Researcher: What is the target?

Modeller: It is a BsuBI/PstI family type II restriction endonuclease from Pseudomonadota, possibly just one domain of it. The site combines a largely hydrophobic patch of strands with neighbouring loops. All structures and binding effects here are computed, and none is measured.

Researcher: The target sequence is MSVVEADKDLSDLILADLGPADPLIVFMEVVATDGPISQRRQDALYARTDAAGFNRSQVAFVTAYQDRSAAGFRKTLSELAWDSFAWFTSEPHNIVQLKDGSEKVQFLTDFI

The binder is a nanobody, numbered sequentially rather than by an antibody scheme, and it starts as EVQLVESGGGLVQAGGSLRLSCVASGIGARLYIMAWYRQPPGNERDWVATIYKSLISYADSVKGRFTVSRDNAKNTLYLQMNSLEPEDTATYYCWDLVRNIWGQGTLVTVSS

Predicted complex (target, then binder):
Amino acid sequence: MSVVEADKDLSDLILADLGPADPLIVFMEVVATDGPISQRRQDALYARTDAAGFNRSQVAFVTAYQDRSAAGFRKTLSELAWDSFAWFTSEPHNIVQLKDGSEKVQFLTDFI
Amino acid sequence: EVQLVESGGGLVQAGGSLRLSCVASGIGARLYIMAWYRQPPGNERDWVATIYKSLISYADSVKGRFTVSRDNAKNTLYLQMNSLEPEDTATYYCWDLVRNIWGQGTLVTVSS
Repeated sequence: MSVVEADKDLSDLILADLGPADPLIVFMEVVATDGPISQRRQDALYARTDAAGFNRSQVAFVTAYQDRSAAGFRKTLSELAWDSFAWFTSEPHNIVQLKDGSEKVQFLTDFI
Repeated sequence: EVQLVESGGGLVQAGGSLRLSCVASGIGARLYIMAWYRQPPGNERDWVATIYKSLISYADSVKGRFTVSRDNAKNTLYLQMNSLEPEDTATYYCWDLVRNIWGQGTLVTVSS
């Protein structure tokens, strides 16, 4: 895995796994300084990675928070883009995805 | 290739203080997302603290006693440990989450 520096015009930190078969680009932003990665922000970054020739499956978006129970996460949860991630310094091995389930599950009873 | 080396461990009486250092060295050695973990004798590694930009989190067992900080000019992560207790006895490791590399550890022993 190779680490790519943050592009000050794009994001706080850009991580790239530049393996020969499966590159992965991760845009990571701190909520306190940049706000959450909203749908508008995600769409803008996708437009740039599309122009650079990446498939959207090769791109991930992460908003960094201090803690899952803190007000900052609760206040911004509704602003997070679908299919983006939330990550927390209080549990650095865990990650949460706001997954769009519309392709697989339409109703809560589908889980039963 | 980046390497992490911890130092500053040793024997200290309960109530005492120690400051641990973790130096990142090698080409491209910059601190991104960093954490401290500790492994008590005969136990698993436990999370201690995480630092990413302005986001800082501590395990409940160390809040108010331990302070994580860093000096980006020196590529060095610190852990200031105050009011040490015998339960703090462990090998302390720094972790670079982005590169997924660990230091070799530094032993802290707190005597009654």

How do they meet?

Modeller: The binder's CDR2 lies across target V30, A64, Q66 and T89. CDR1 reaches target M28 and W87, while CDR3 and the framework meet the loop bearing P92 and H93. Each trial is made from, and compared with, the best design so far, called the template.

Researcher: The first mutation is S54R in CDR2, where the serine only grazes target V30. Does it weaken binding?

Modeller: No, predicted binding looks unaffected. R54 hydrogen bonds to target T33, and binder Y52 gains contact with target L13. A bond at the rim may gain little over bonding to water. The template keeps S54.

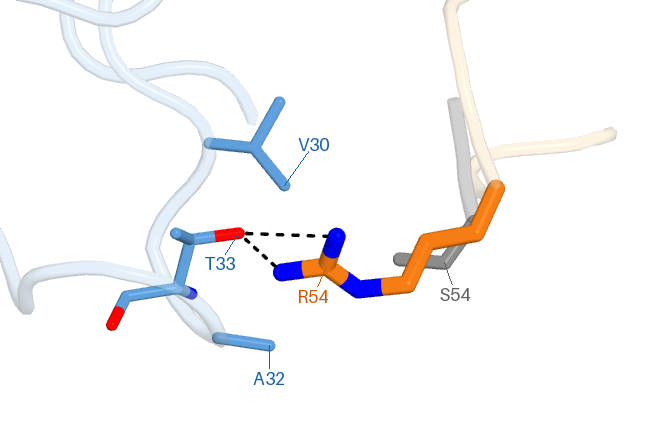
S54R beside target V30, A32 and T33, with the old side chain gray, the new one orange and target residues blue. Each close-up shows one of several predicted models, with close polar atoms joined by dashes; the description keeps to bonds found in a majority of the models.

Researcher: Binder I56, also in CDR2, hydrogen bonds through its backbone to target Q66. Could I56T weaken the interaction?

Modeller: Yes, it is predicted to, so I56 stays. The backbone bond survives, but farther away binder W95 loses target P92 and binder V98 loses target V3. The local contacts don't explain the drop.

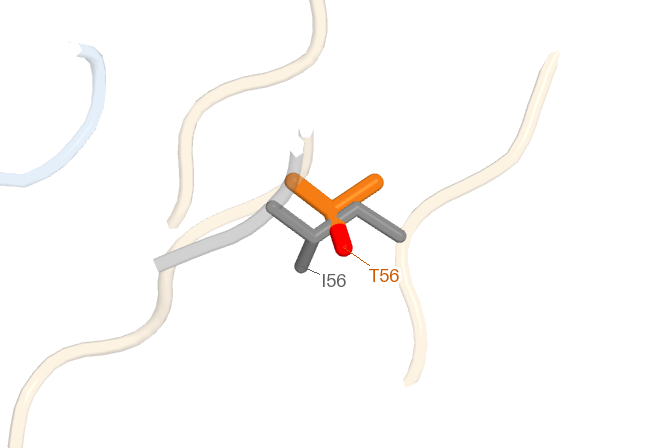
Close-up of I56T, with no target residue near enough to draw.

Researcher: CDR2's L55 nestles among target V30, A64, Y65, Q66 and T89. Does the L55F variant bind more tightly than the template?

Modeller: No, less tightly in the prediction. The ring reaches target A32 and gives up Q66. It is still hydrophobic, so its larger, flatter shape is probably the poorer fit. L55 is retained.

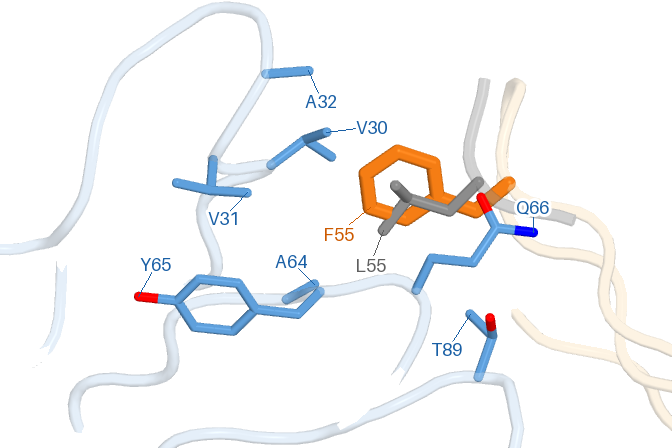
L55F among target V30, A32, A64, Y65, Q66 and T89.

Researcher: In CDR3, L97 rests against target W87 and P92. How would L97A change the interaction?

Modeller: It likely wouldn't change predicted binding. Alanine makes no lasting contact with the target, while binder Y52 picks up target L13. Leucine apparently contributes little here, but the template stays as it is.

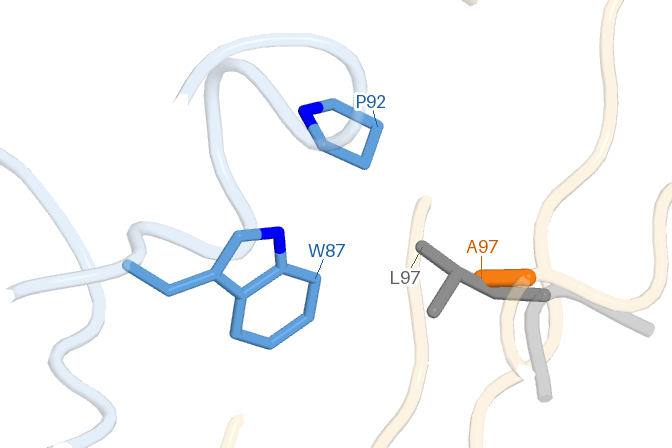
L97A near target W87 and P92.

Researcher: Binder Y32 in CDR1 touches target V3, and Y52 in CDR2 covers target M28, V30, A64 and W87. If Y32G and Y52D were the only differences, would binding remain the same?

Modeller: No, it is expected to decrease, and neither is kept. G32 loses touch with the target, D52 retains only W87, and binder K53 comes off target V30. Replacing a ring with a charge on a hydrophobic patch is plausibly costly, though the two mutations' effects can't be separated.

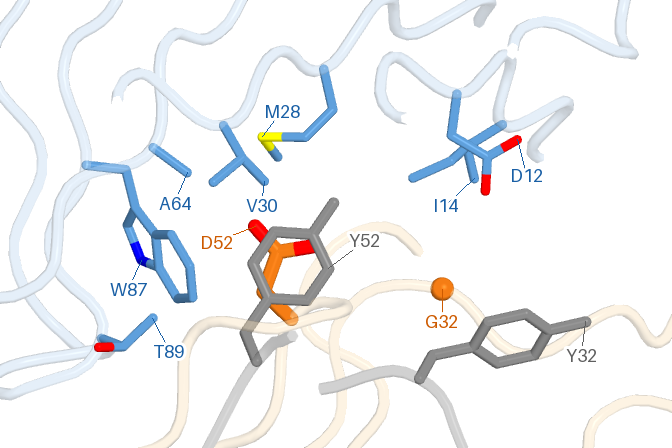
Y52D and Y32G with target D12, I14, M28, V30, A64 and W87.

Researcher: CDR3's W95 contacts target P92 and H93, and L97 contacts W87 and P92. Is W95F with L97F better, worse or a tie?

Modeller: Better, by prediction, and the pair enters the template. F95 has no persistent target contact, F97 lies against P92 and H93, and binder Y52 loses target W87. An aromatic ring at 97 may suit the proline and histidine rings, but this trial can't assign credit to either mutation.

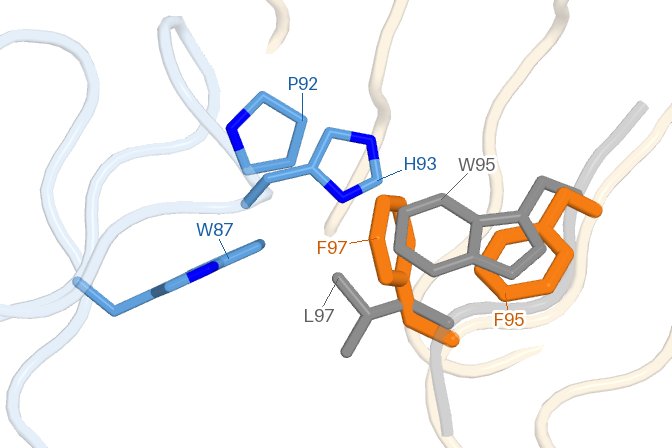
L97F and W95F beside target W87, P92 and H93.

Researcher: In this template, binder L55 touches target V30, A64, Y65 and T89. Does L55T weaken binding?

Modeller: Yes, predicted binding falls sharply. Threonine loses all those partners and touches only target Q66, and binder Y32 loses target V3. A short, polar side chain probably cannot fill the hydrophobic space that leucine occupies. L55 stays.

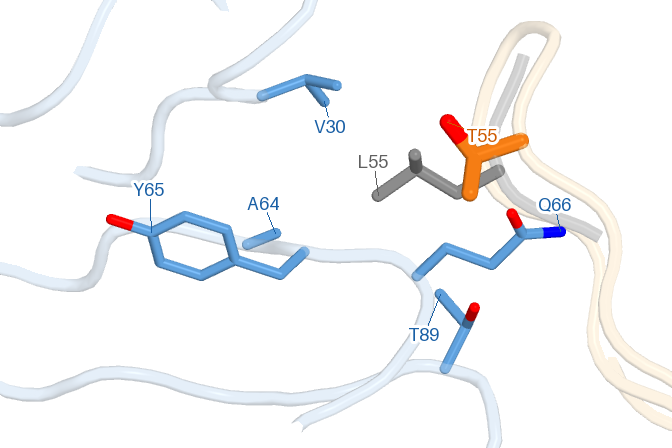
L55T with target V30, A64, Y65, Q66 and T89.

Researcher: CDR1's I33 sits against target M28 and W87. Could I33A weaken the interaction?

Modeller: Unlikely; it is predicted to strengthen it, and A33 joins the template. Alanine still touches both residues. Binder Y32 now meets target D12 and I14, and binder Y52 hydrogen bonds to D12, although binder S57 loses its bond to the Q66 backbone and V98 leaves V3. Removing bulk may let the neighbouring tyrosines settle onto the target's strands.

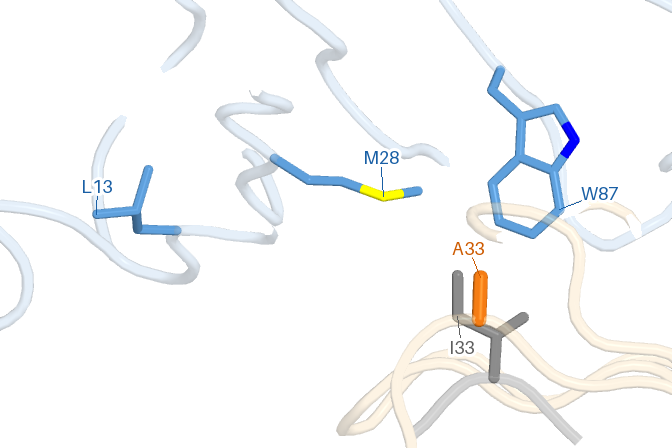
I33A near target L13, M28 and W87.

Researcher: Binder L55 now contacts target V30, A64, Y65, Q66 and T89. Does the L55H variant bind more tightly than the template?

Modeller: No, less tightly as modelled, so leucine remains. Histidine adds a hydrogen bond to Q66 but loses A64. Together with phenylalanine and threonine, it suggests that this spot needs both leucine's shape and its nonpolar character.

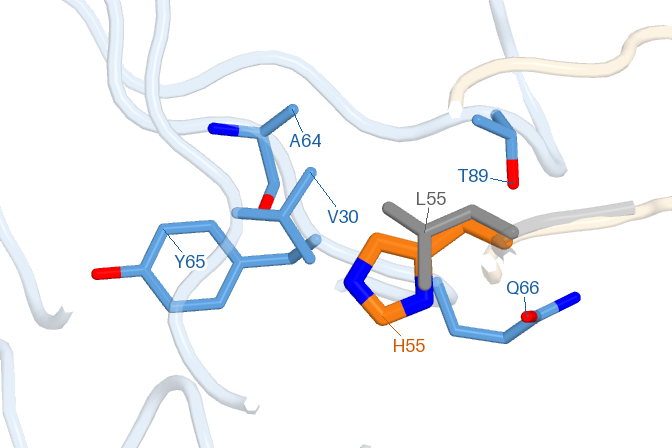
L55H among target V30, A64, Y65, Q66 and T89.

Researcher: K53 in CDR2 forms a salt bridge with target D12 and leans on V30. How would K53Q change the interaction?

Modeller: Predicted binding would likely stay the same. Glutamine hydrogen bonds to D12 and keeps V30, so a long polar side chain seems sufficient without the charge. K53 is left in place.

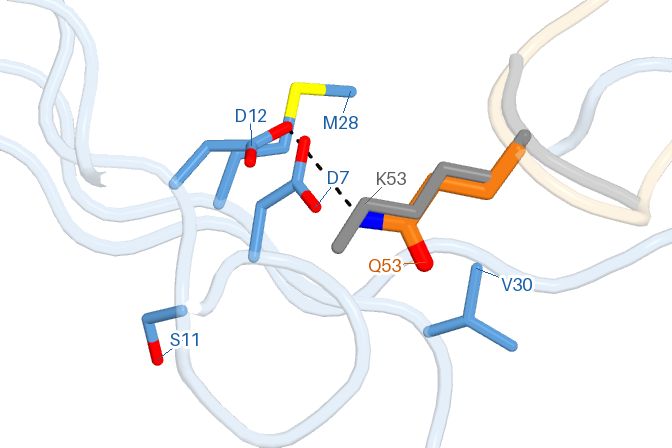
K53Q with target D7, S11, D12, M28 and V30.

Researcher: CDR3's V98 touches target I14 and V26. If V98I were the only difference, would binding remain the same?

Modeller: Yes, about the same in the prediction. Isoleucine keeps I14 but not V26. Elsewhere, binder T50 gains target P92, A33 loses M28, and S57 loses its bond to Q66. The extra carbon seems to offer no net benefit, and V98 stays.

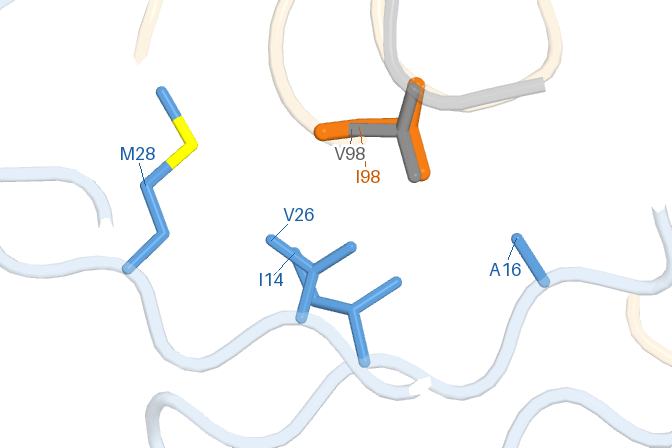
V98I near target I14, A16, V26 and M28.

Researcher: Binder S54 skims target V30, while S57, also in CDR2, hydrogen bonds to target Q66, T89 and the S90 backbone. Is S54Y with S57T better, worse or a tie?

Modeller: Predicted worse, so both serines stay. Y54 touches V30 and A32 and bonds to the A32 backbone. T57 stays against the loops but trades serine's bonds for one to the T89 backbone, and binder I56 loses its bond to Q66. That disrupted network may be the cause, though Y54 could also contribute.

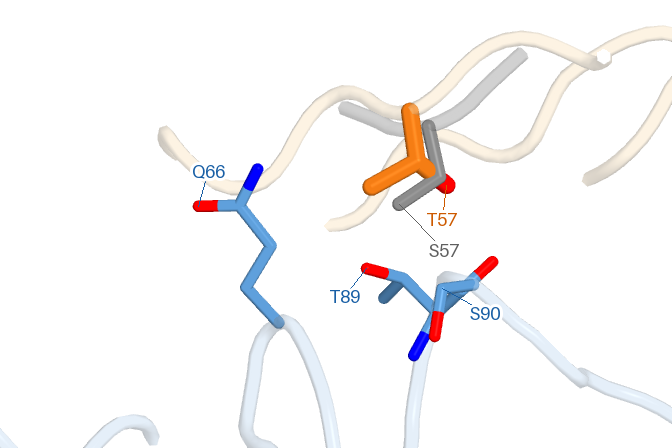
S57T beside target Q66, T89 and S90.

Researcher: Take binder S57 alone, with those bonds to target Q66, T89 and S90. Does S57Q weaken binding?

Modeller: Yes, the prediction is weaker, and S57 stays. Glutamine touches T89 and S90 without hydrogen bonding, and binder Y32 and Y52 lose their contact and bond with target D12, respectively. Serine's small size probably lets its hydroxyl fit between these loops in a way that larger polar residues cannot match.

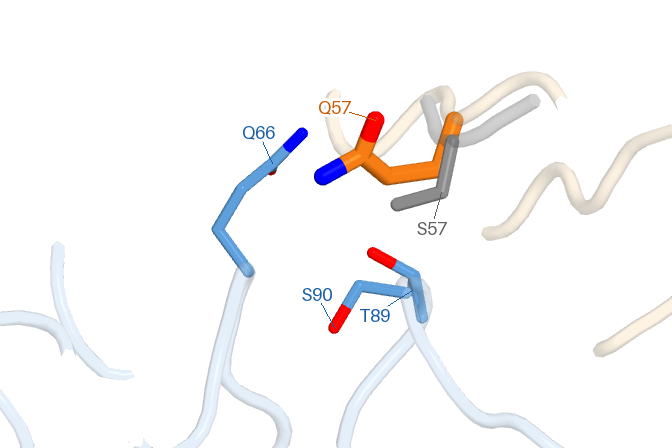
S57Q beside target Q66, T89 and S90.

Researcher: Binder I56 makes its backbone bond to target Q66, and CDR3's R99 just brushes target L18. Could I56Y with R99S weaken the interaction?

Modeller: Yes, it likely does by prediction, and neither is adopted. Y56 keeps the backbone bond, while S99 stays off the target. Binder Y32 loses target D12, A33 loses M28, and S57 loses its Q66 bond, though Y52 gains W87. The interface seems to shift, but which mutation is responsible is unclear.

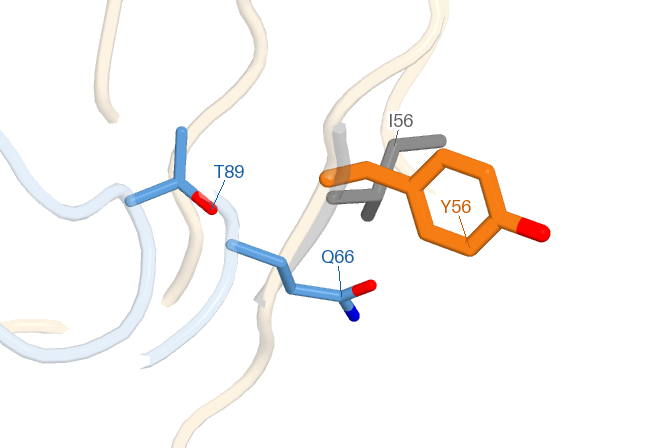
I56Y near target Q66 and T89.

Researcher: Binder A33 touches target M28 and W87, and F97 now touches W87 and P92. Does the variant with A33P and F97R bind more tightly than the template?

Modeller: No, it is expected to bind about as tightly, so the template is unchanged. Proline keeps alanine's contacts. Arginine lies along W87, as it often does with aromatic rings, and bonds to the P92 backbone. Both may be tolerated, or their effects may cancel.

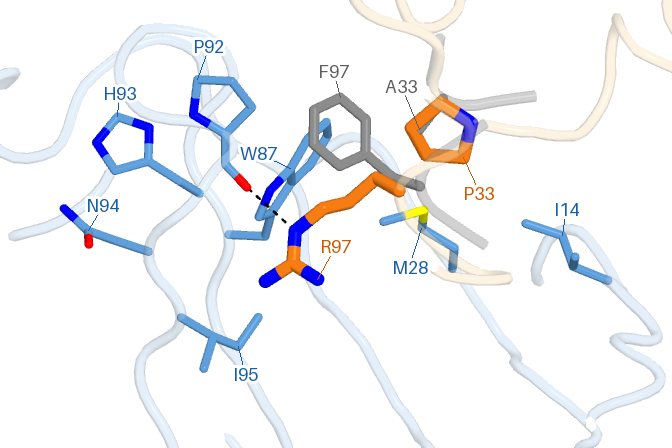
F97R and A33P with target M28, W87, P92, H93 and I95.

Researcher: Binder F95 has no lasting target contact. How would F95W, which restores the starting residue, change the interaction?

Modeller: It would strengthen predicted binding, and W95 enters the template. Tryptophan reaches target P92, as does binder T50, while binder F97 moves off P92 and gains target M28 and I95. The larger ring may cover the proline and free F97 to sit on the hydrophobic patch. This hints that L97F drove the earlier paired gain, although position 33 has changed since.

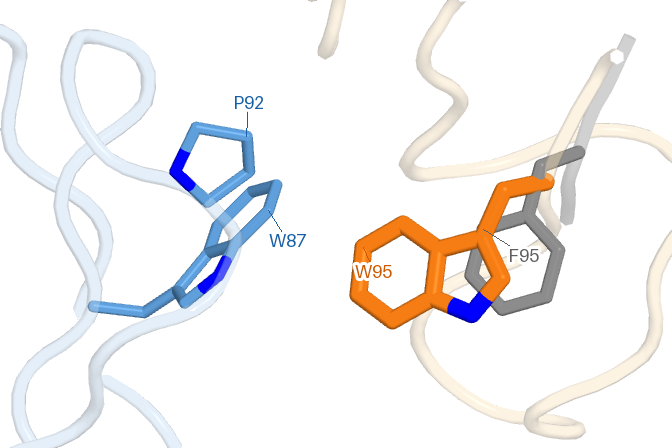
F95W beside target W87 and P92.

Researcher: Binder I56 still bonds through its backbone to target Q66. If I56T were the only difference from this template, would binding remain the same?

Modeller: Yes, predicted binding is about the same, and I56 stays. The backbone bond persists, while binder S57 loses its bond to Q66. This mutation scored worse in the starting design, so its effect seems to depend on the surrounding sequence, for reasons the contacts don't reveal.

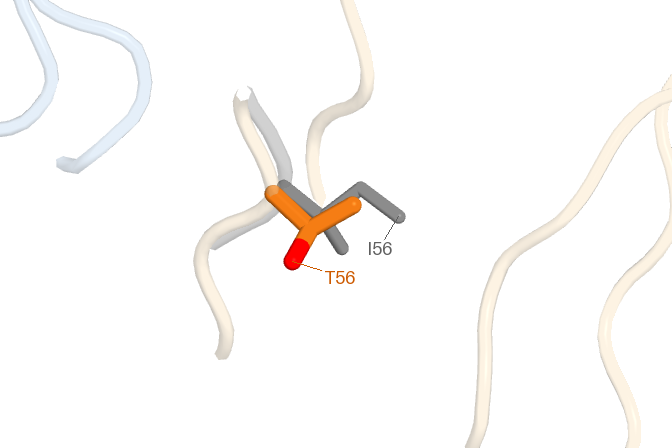
I56T in the updated template, with no target residue near enough to draw.

Researcher: CDR3's N100 has no regular contact with the target. Is N100Q better, worse or a tie?

Modeller: A predicted tie, so N100 remains. Glutamine doesn't engage the target either, and lengthening an amide away from the interface presumably changes little.

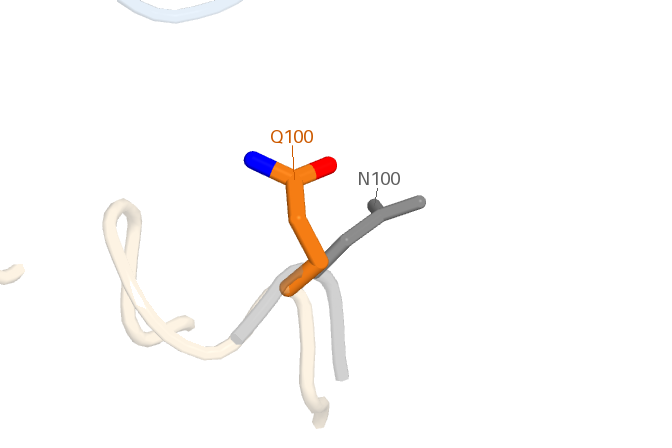
Close-up of N100Q, with no target residue near enough to draw.

Researcher: Which design is best overall?

Modeller: It is the template carrying I33A and L97F, with W95 restored: EVQLVESGGGLVQAGGSLRLSCVASGIGARLYAMAWYRQPPGNERDWVATIYKSLISYADSVKGRFTVSRDNAKNTLYLQMNSLEPEDTATYYCWDFVRNIWGQGTLVTVSS

Its predicted binding is far better than the starting design's, and its interface is modelled with confidence.

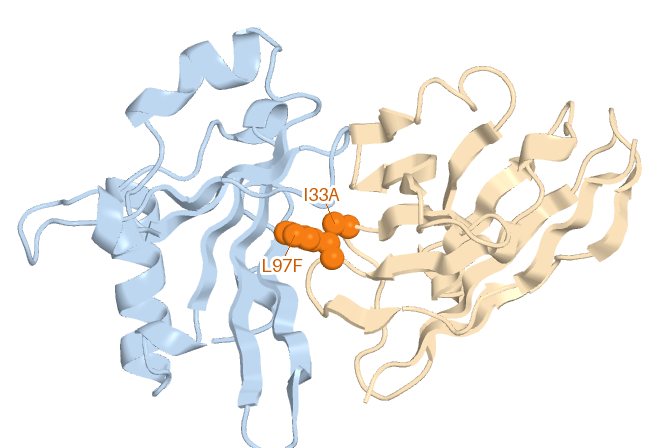
The final complex, with the target pale blue, the binder pale orange and side chains that differ from the start as orange spheres.

Researcher: So what does this target want from a binder?

Modeller: The predictions favor a closely fitted CDR2, with leucine at 55 among target V30, A64 and Y65, and serine at 57 bonding to target Q66, T89 and S90. They favor a small residue at binder 33 over target M28 and W87, flanked by Y32 and Y52 reaching target D12, though those tyrosines are only tested together. In CDR3, they favor tryptophan at 95 against target P92, and probably phenylalanine at 97 against M28, W87 and I95. Binder W47 and T50 also contact the target's loop around S90, but are untested.

Conservative mutations at binder 53, 98 and 100, and arginine at 54, bring no predicted gain. The predictions argue against rings or polar residues at 55, larger side chains at 57, isoleucine's bulk at 33, and giving up both tyrosines. A new hydrogen bond does not by itself improve predicted binding here, and the fit of each side chain appears to matter more.